# Shaping an antibody Fv against an anti-sigma factor antagonist

Our target was an anti-sigma factor antagonist from Acidobacteriota: MLVEFENQGDVCVLRLHGRFATGRDSSYLRAKTDELKSSGSCKVLADFSQVDYIDSTGIGFLIAIYTSILRNPRGRFVLANLNRRVREVLELTRLANVMPIYPSVESAFEALRETQASKQAS

Our starting design was an antibody Fv: VH: EVKLEESGGGLVQAGGSMKLSCVASGFTFVDHLMNWVRQSPEKGLEWVAEILSKELFGATHYAESVKGRFSISRDDSRSTVYLQMNNLRAEDTGIYYCTRNEIKGGRLNIYWGQGTSVTVSS VL: DIVLTQSPASLAVSPGQRATISCRPSESLSSDGRSLINWFQQKPGQPPKLLIYAASRLASGVPARFTGSGSGTDFSLNIHPMEEDDIAMYFCQQISRYPFTFGGGTKLEIK

Folding the sequences together gives this model.
């Protein structure tokens, strides 16, 4: 399992790779969460295009990111490119109710820009 | 071994109050989604309430039939979920189960307790 | 609330044959092309046991002779081949929208 950061403007894109499964090193994921915190990013897009499936360890990682980002009132955490298996798990755990899911990275970016444009126009 | 044990049921007068407990043991993951579900011969299975992990701010949801009368809570230090039931009605009579999800190998399982019986006399 | 209508209320099936149970929600459950319908089995004196989740996903430890299918307002549980161990009540549940709701149940018996 691998987590890579890629900044695109004011959005931090998380490229997620492999299986988010029980038995992965939680210290690695904690270190990645801390790295994201220290970056000061408040708009985060998680790209699931390379994720096969998720379990309780991966859910814990997503929740840790969510809590970290939403400490900022302007924080936004969105997900993209979920396969059906992963989306089902996020719906069963209610994460889909608090983490918006988009079919593509492009649609997720559009949603983040529309929110920003709407706030600026106000 | 994973185990859920409900307690606190019994006979109560209509308009009365009762508090149910559900103790979880043997789970390797404490950050679970917990539900109360009840069952009666007349109404079958009815979802009652849901509580999310502390990391999701302990969000709660209720069936319309119990909203305003029932309150779900959790104490993670005791691995316990509670259901406070106020202003009880005859239609609240049934067996009350607690349930917990687990995602392992990308597949869902749902654990149920044995249930505790609640009888509301008029 | 979304009402789930199960049919039939009671079904008798010979061992080795096919049992089919229907669950019809009062509103379409398709969200992003997916439906969150669970199927449970309940034997006398026991709590329910998950068989199928997300309409068609097999739960852990459940035999492949159980299959779920459907979308929108029409879902089914199929049991083939029917075994004596499958005598039970069967319930569908939707968790697509709050409040979550169950079907009324189907009693499955040996013919």
């Amino acid at each position: 399992m691998l987590v890579e950061f890629e900044n695109q403007g004011d959005v931090c894109v998380l490229r997620l790779h492999g299986r988010f499964a029980t038995g992965r090193d939680s210290s690695y994921l904690r270190a990645k969460t801390d790295e994201l915190k220290s970056s000061g990013s408040c708009k985060v897009l998680a790209d699931f295009s390379q994720v096969d499936y998720i379990d309780s360890t991966g859910i814990g990682f997503l929740i840790a990111i969510y809590t970290s980002i939403l400490r900022n009132p302007r924080g936004r955490f969105v997900l993209a490119n979920l396969n059906r298996r992963v989306r089902e798990v996020l719906e069963l755990t209610r994460l889909a109710n608090v983490m918006p899911i988009y079919p593509s990275v492009e649609s997720a970016f559009e949603a983040l820009r529309e929110t920003q444009a709407s706030k600026q126009a106000s | 071994e994973v185990k859920l044990e409900e307690s606190g049921g019994g006979l109560v007068q209509a308009g009365g109050s009762m508090k149910l407990s559900c103790v979880a043991s043997g789970f390797t993951f404490v950050d679970h989604l917990m539900n109360w579900v009840r069952q009666s011969p007349e109404k079958g299975l009815e979802w009652v309430a849901e509580i999310l992990s502390k990391e999701l701010f302990g969000a709660t949801h209720y069936a319309e039939s119990v909203k305003g009368r029932f309150s779900i809570s959790r104490d993670d230090s005791r691995s316990t979920v509670y259901l406070q039931m106020n202003n009880l009605r005859a239609e609240d009579t049934g067996i009350y189960y607690c349930t917990r999800n687990e995602i392992k190998g990308g597949r869902l399982n749902i654990y149920w307790g044995q249930g505790t019986s609640v009888t509301v006399s008029s | 609330d979304i009402v789930l209508t199960q049919s039939p209320a009671s079904l008798a099936v010979s061992p080795g044959q096919r049992a089919t149970i229907s669950c019809r929600p009062s509103e379409s459950l398709s969200s992003d092309g997916r439906s969150l319908i669970n199927w449970f089995q309940q034997k006398p004196g026991q709590p329910p046991k998950l068989l199928i989740y997300a309409a068609s996903r097999l739960a852990s430890g459940v035999p492949a002779r159980f299959t779920g299918s459907g979308s929108g307002t029409d879902f089914s549980l199929n049991i083939h081949p029917m075994e004596e161990d499958d005598i039970a009540m069967y319930f569908c549940q939707q968790i697509s929208r709050y409040p979550f709701t169950f079907g009324g149940g189907t009693k499955l018996e040996i013919k």

Let's get to know the site, numbering residues sequentially along each chain. On one side, the target offered a largely hydrophobic helical surface, with I59, I63, Y66 and L70. On the other lay a charged helix carrying R84, R85, R87, E88 and E91, followed by L92, T93 and a loop residue, R94.

Heavy-chain L56 rested on the hydrophobic side, heavy-chain I103 lay against target D55, V89 and T93, and heavy-chain E50 formed a salt bridge with target R94. Light-chain D32, R34 and R57 paired with target R87, E91 and E88, respectively.

A script proposed the changes, and each variant was compared with the incumbent, the best design so far. All structures and binding effects here were predicted by a model, and none was measured in an experiment.

## 1. Heavy-chain G105D + light-chain D32Y

Heavy-chain G105D + light-chain D32Y ranked lower than the starting design. The new aspartate kept the backbone hydrogen bond that glycine had made to target R85. The tyrosine, however, gave up the salt bridge to target R87 and found no lasting partner. That lost charge pair was a plausible cause, although the two changes were not separated.

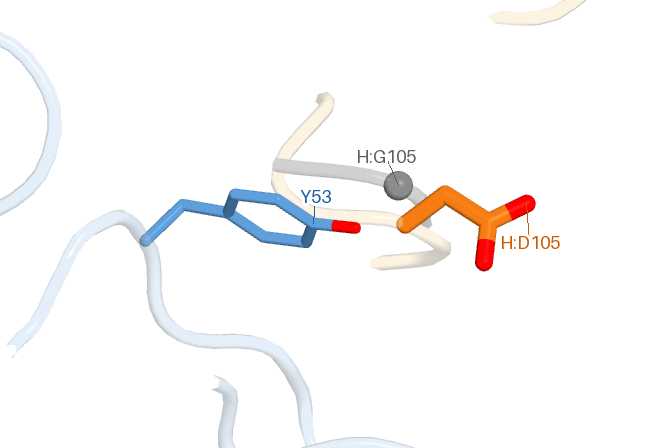
Heavy-chain G105D is shown near target Y53, with the old side chain in gray, the new one in orange and target residues in blue. Throughout, dashed lines are the polar contacts of just the one model drawn; some don't hold up in repeat predictions, and the text doesn't count them.

## 2. Heavy-chain E50Y + I103L + light-chain R34Y

With heavy-chain E50Y + I103L + light-chain R34Y, computed binding went down sharply. The model could not place the antibody with confidence, so we had only the old contacts to reason from. Neutral tyrosines could not have kept the salt bridges to target R94 and E91, and leucine altered the shape that had fitted against target V89 and T93. Any of these might have mattered.

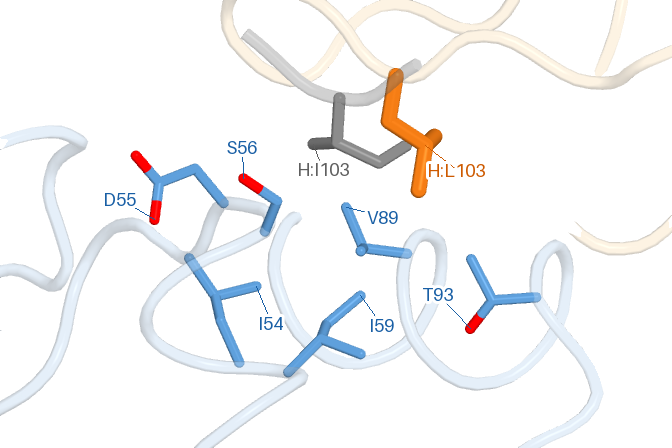
Heavy-chain I103L is shown among target I54, D55, S56, I59, V89 and T93.

## 3. Heavy-chain K104E + light-chain D32Y

The predicted effect of heavy-chain K104E + light-chain D32Y was negative. The lysine had only grazed target D55, and its replacement made no stable contact. Once again the tyrosine lost the salt bridge to target R87. Seeing the same loss beside a different heavy-chain change strengthened the suspicion that light-chain D32 was useful.

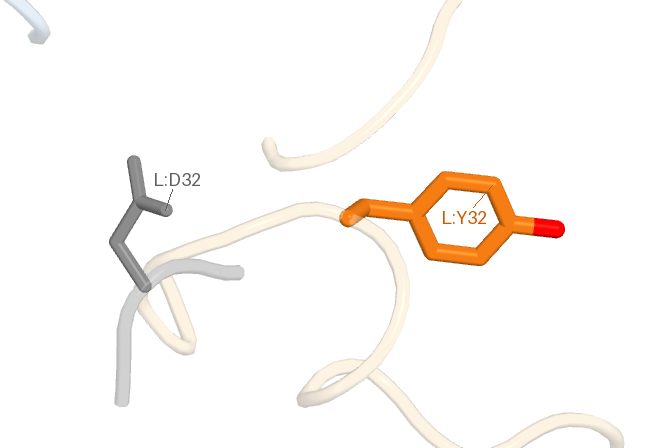
Light-chain D32Y is shown with the old binder laid onto the new pose and no target residue near enough to draw.

## 4. Heavy-chain F29L + E50W + light-chain R34E

Heavy-chain F29L + E50W + light-chain R34E was far less likely to bind, by the model, and no reliable pose emerged. The phenylalanine had touched target S56, and tryptophan removed the acid that paired with target R94. A glutamate at light-chain 34 might have suited target R84 and R87, but it would also have faced the like charge of target E91.

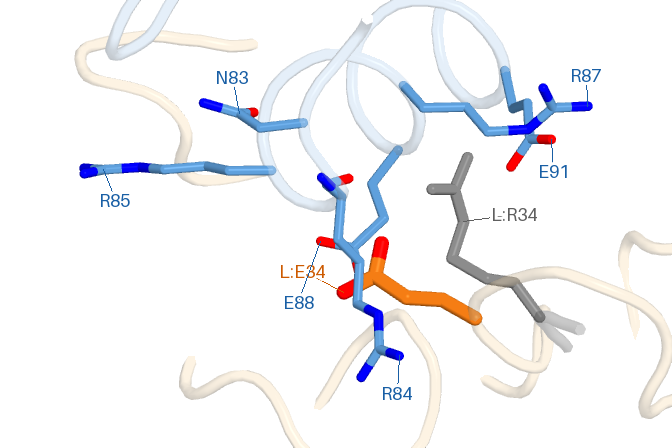
Light-chain R34E is laid onto the earlier pose beside target N83, R84, R85, R87, E88 and E91.

## 5. Heavy-chain D31S + light-chain L36F + A54R

Heavy-chain D31S + light-chain L36F + A54R was predicted to be very harmful. Heavy-chain D31 had scarcely reached target I63, whereas light-chain L36 and A54 had sat against target E91 and E88. Both light-chain replacements were larger and may have crowded the charged helix, but the modelled complex was too uncertain to show this.

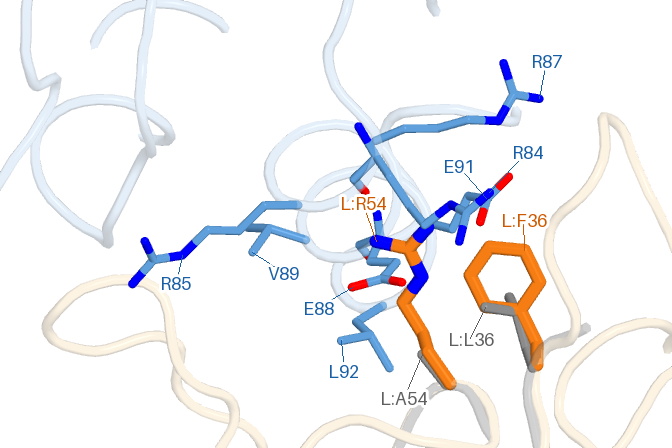
Light-chain A54R + L36F is laid onto the earlier pose near target R84, R85, R87, E88, V89, E91 and L92.

## 6. Heavy-chain D31F

Heavy-chain D31F left computed binding about the same. Where aspartate had just brushed target I63, phenylalanine packed against target I59, I63 and L95, while heavy-chain I103 lost its packing with target D55. An aromatic ring made chemical sense on this patch, yet the added contacts brought no clear advantage, and the starting design stayed the incumbent.

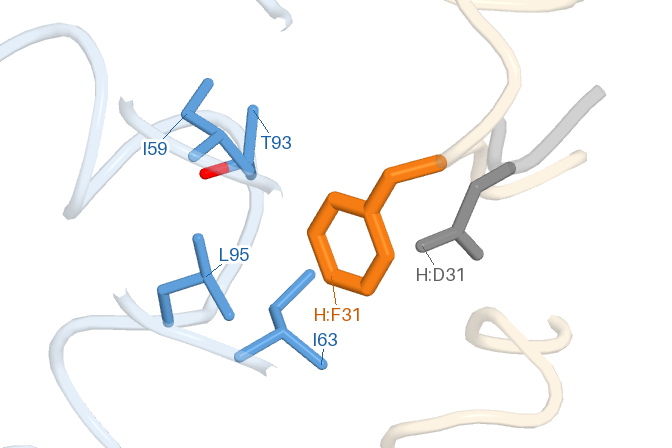
Heavy-chain D31F is shown with target I59, I63, T93 and L95.

## 7. Heavy-chain E50I

On its own, heavy-chain E50I ranked lower. The salt bridge to target R94 disappeared, isoleucine made no consistent contact, and heavy-chain L33 also came away from that arginine. A new backbone hydrogen bond from light-chain I95 to target R94 evidently did not compensate. This single change suggested that the acid mattered, in keeping with the poor showing of the variants that put tyrosine or tryptophan here.

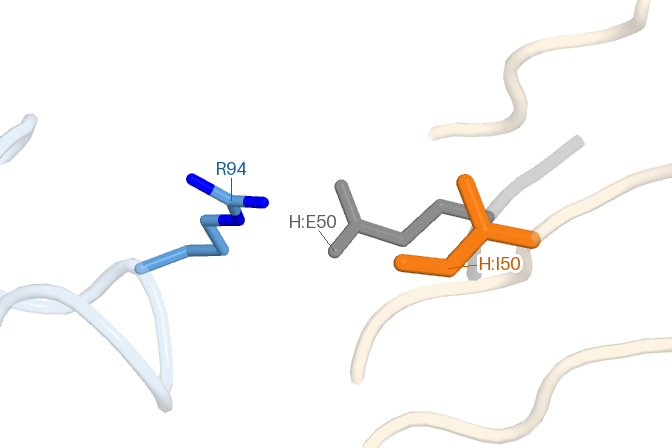
Heavy-chain E50I is shown beside target R94.

## 8. Heavy-chain R107K + light-chain R34I

Computed binding went up with heavy-chain R107K + light-chain R34I, and this variant became the incumbent. Neither residue at heavy-chain 107 held a steady contact. In CDR-L1, isoleucine gave up the salt bridge to target E91 but packed against target R84, R87 and E88, without putting a positive charge beside the arginines. Relief of repulsion was one possible explanation, though an indirect effect of the lysine could not be excluded.

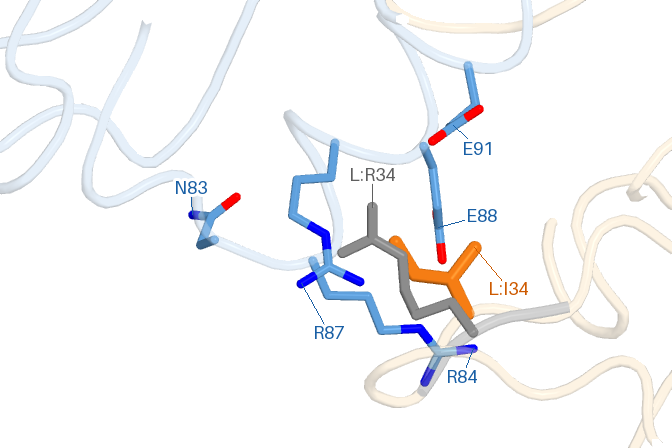
Light-chain R34I is shown with target N83, R84, R87, E88 and E91.

## 9. Light-chain Y98F

Light-chain Y98F was predicted to be harmful relative to the new incumbent. This CDR-L3 tyrosine had hydrogen-bonded to target R94, which phenylalanine hardly touched. Since only a hydroxyl was removed, that bond was the natural suspect. Elsewhere, heavy-chain F57 also left target L70, and heavy-chain G105 lost a backbone hydrogen bond to target Y53.

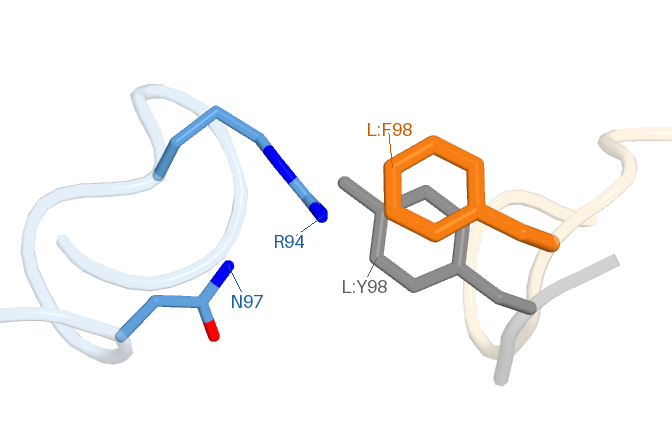
Light-chain Y98F is shown near target R94 and N97.

## 10. Heavy-chain L56F + N101E + light-chain I34V

Heavy-chain L56F + N101E + light-chain I34V ranked far lower and gave no trustworthy pose. The changes enlarged a side chain resting on target L95 and V98, added a charge at the fringe of target L92 and R94, and shortened the residue lying on the charged helix. The old contacts could not tell us which was responsible.

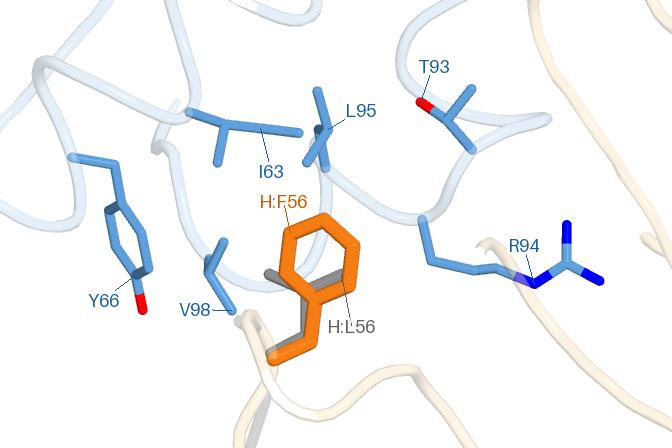
Heavy-chain L56F is laid onto the earlier pose among target I63, Y66, T93, R94, L95 and V98.

## 11. Heavy-chain V30M + E55M + light-chain I34E

For heavy-chain V30M + E55M + light-chain I34E, the predicted effect was strongly negative. The methionines replaced residues that had touched target S56, I63 and T67, and the new arrangement remained uncertain. Glutamate at light-chain 34 had again appeared in a steep drop, perhaps because target E88 and E91 repelled it, but again it came with other changes.

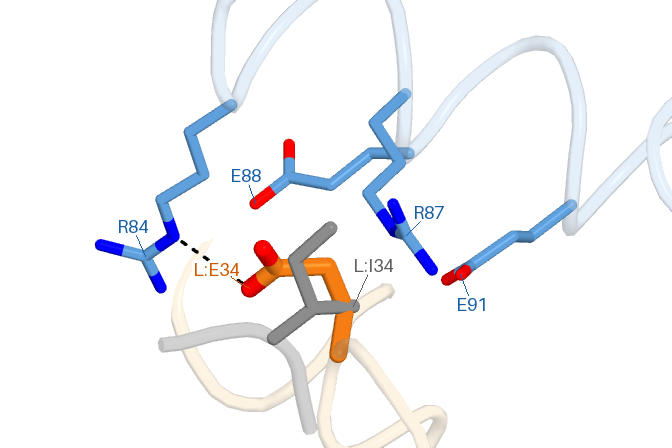
Light-chain I34E is shown with target R84, R87, E88 and E91.

## 12. Heavy-chain L56I

Heavy-chain L56I was predicted to be harmless but no real help, so the incumbent stayed. In CDR-H2, isoleucine kept leucine's contact with target L95 and lost the one with target V98, while heavy-chain F57 slipped off target L70. This part of the hydrophobic surface seemed to tolerate a modest difference in shape.

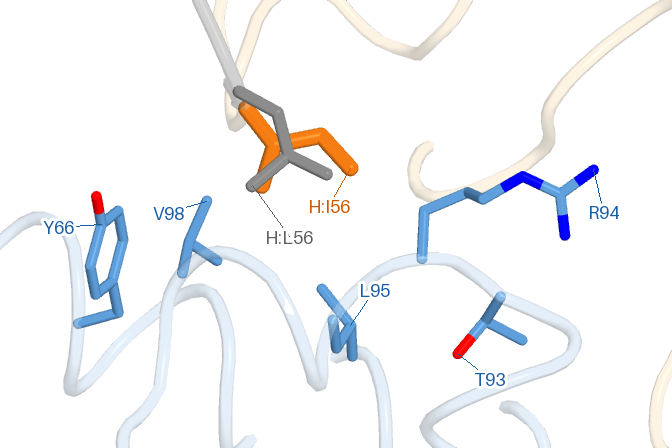
Heavy-chain L56I is shown near target Y66, T93, R94, L95 and V98.

## 13. Heavy-chain V30F

Heavy-chain V30F made the antibody more likely to bind, by the model, and was carried forward. Valine had touched target S56, whereas the larger ring reached along the helix to target G60 and I63. Glycine leaves room on a helix surface, and filling that room may have helped. Heavy-chain H32 also gained a hydrogen bond to the backbone of target T93, although CDR-H2 lost some packing. The credit belonged to this one change, whether it acted directly or through its neighbours.

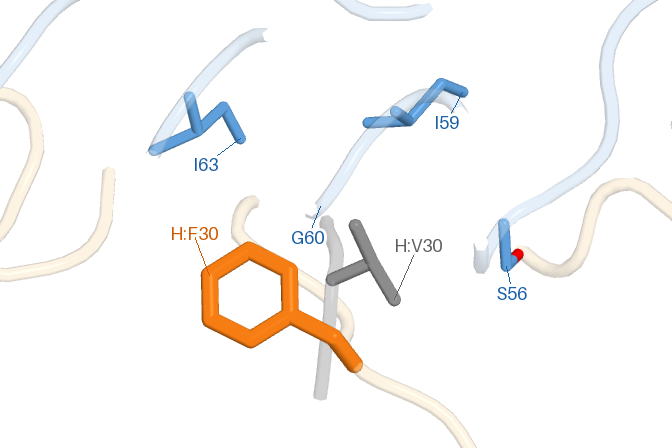
Heavy-chain V30F is shown with target S56, I59, G60 and I63.

## 14. Heavy-chain I103R + G105W

Heavy-chain I103R + G105W sent computed binding far down, and the model settled on no dependable pose. In CDR-H3, the isoleucine had nestled against target D55, I59, V89 and T93 while its backbone bonded to target S56. The glycine's backbone had bonded to target R85. Arginine probably fitted that partly hydrophobic niche poorly, and tryptophan may have crowded or reshaped the loop.

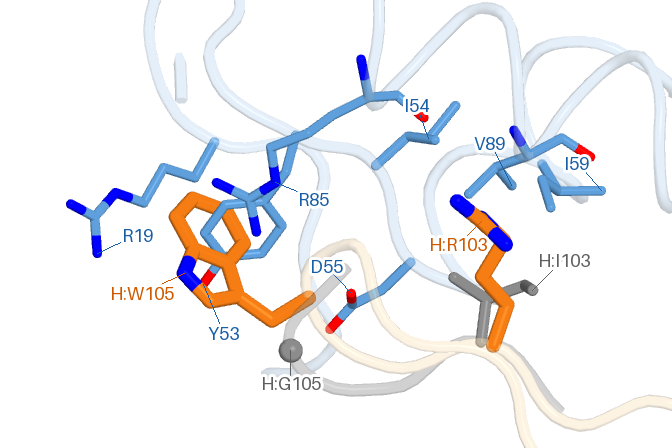
Heavy-chain I103R + G105W is laid onto the earlier pose near target R19, Y53, I54, D55, I59, R85 and V89.

## 15. Heavy-chain F30G + light-chain D32G + Y98T

Heavy-chain F30G + light-chain D32G + Y98T ranked much lower than the incumbent. The glycines gave up the ring's packing against target G60 and I63 and the salt bridge to target R87. Heavy-chain H32 lost its hold on target I63 and T93 as well. Light-chain 98 only skimmed target R94 both before and after, so the glycines looked the likelier causes.

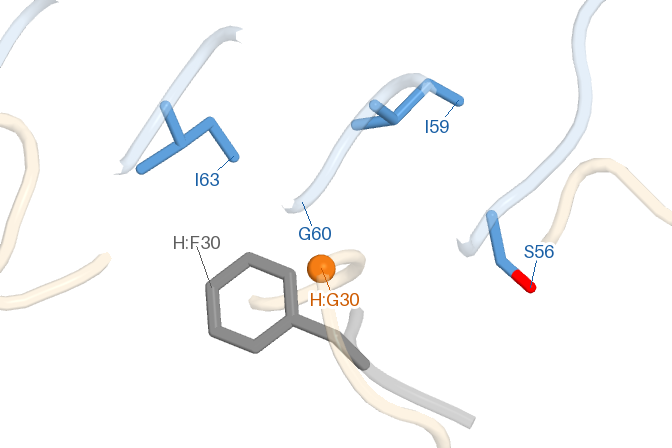
Heavy-chain F30G is shown beside target S56, I59, G60 and I63.

## 16. Heavy-chain F57M + G106A

The predicted effect of heavy-chain F57M + G106A was roughly neutral, and neither change was kept. Methionine lost the ring's contact with target Y66, while alanine packed against target Y53, which glycine had only brushed. The loss and the gain may have cancelled, or neither may have mattered much.

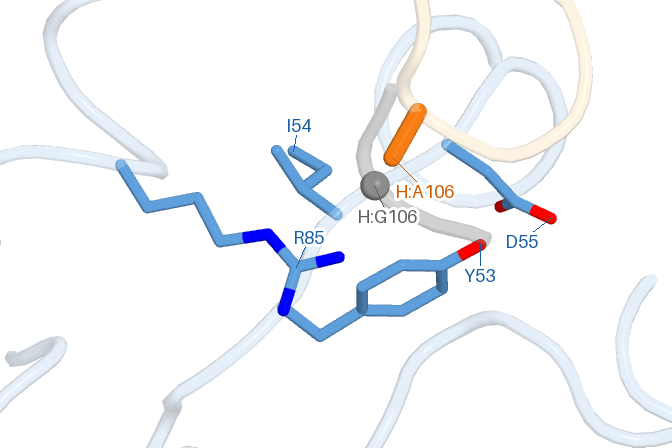
Heavy-chain G106A is shown with target Y53, I54, D55 and R85.

## 17. Light-chain I34R + I95L + F100N

Light-chain I34R + I95L + F100N was predicted to be helpful and became the incumbent. The restored arginine regained its salt bridge to target E91, despite the like charge of target R87 nearby. Leucine kept the contact with target L92 and added packing and a backbone hydrogen bond to target R94. Asparagine traded phenylalanine's packing against target R94 for a hydrogen bond, and light-chain Y98 bonded to it again too. Polar partners plausibly suited that arginine, but no change was isolated, and arginine's return at light-chain 34 warned against reading variant 8 as a simple rule about repulsion.

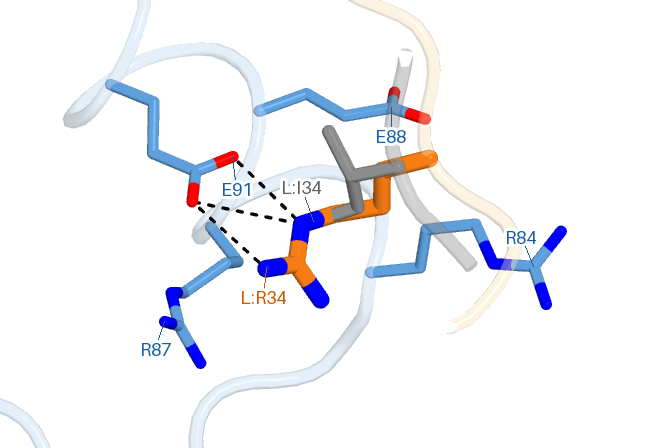
Light-chain I34R is shown with target R84, R87, E88 and E91.

## The resulting design and what the target wants

Variant 17 was the best overall, ranking far higher than the start, with a confidently predicted interface. It carried heavy-chain V30F + R107K and light-chain I95L + F100N, with light-chain 34 back at arginine.

Here is its sequence: VH: EVKLEESGGGLVQAGGSMKLSCVASGFTFFDHLMNWVRQSPEKGLEWVAEILSKELFGATHYAESVKGRFSISRDDSRSTVYLQMNNLRAEDTGIYYCTRNEIKGGKLNIYWGQGTSVTVSS VL: DIVLTQSPASLAVSPGQRATISCRPSESLSSDGRSLINWFQQKPGQPPKLLIYAASRLASGVPARFTGSGSGTDFSLNIHPMEEDDIAMYFCQQLSRYPNTFGGGTKLEIK

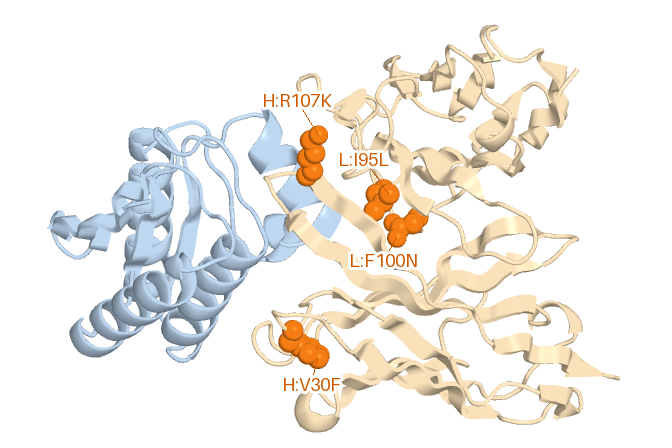
The whole final complex is shown with the target in pale blue, the binder in pale orange and side chains that differ from the start as orange spheres.

So what should we take away? First, the predictions favored surrounding target R94 with polar partners. Single changes supported an acid at heavy-chain 50 and the tyrosine hydroxyl at light-chain 98, while light-chain L95 and N100 were supported only as part of a group.

Second, they favored hydrophobic cover around target I63, most clearly phenylalanine at heavy-chain 30. A ring at heavy-chain 31 brought no clear gain, and leucine or isoleucine served at heavy-chain 56. The best design also kept heavy-chain I103 in its niche and a small, flexible G105 nearby.

Third, they favored complementary charges along the charged helix, with light-chain D32 facing target R87 and light-chain R57, which was never varied, facing target E88. Both arginine and isoleucine at light-chain 34 appeared in variants that ranked higher.

Finally, the predictions argued against removing the acid at heavy-chain 50 or the hydroxyl at light-chain 98. With less certainty, because the changes came in combinations, they also disfavored losing light-chain D32, placing an acid at light-chain 34, replacing heavy-chain I103, and adding large side chains at heavy-chain 105 or light-chain 36 and 54.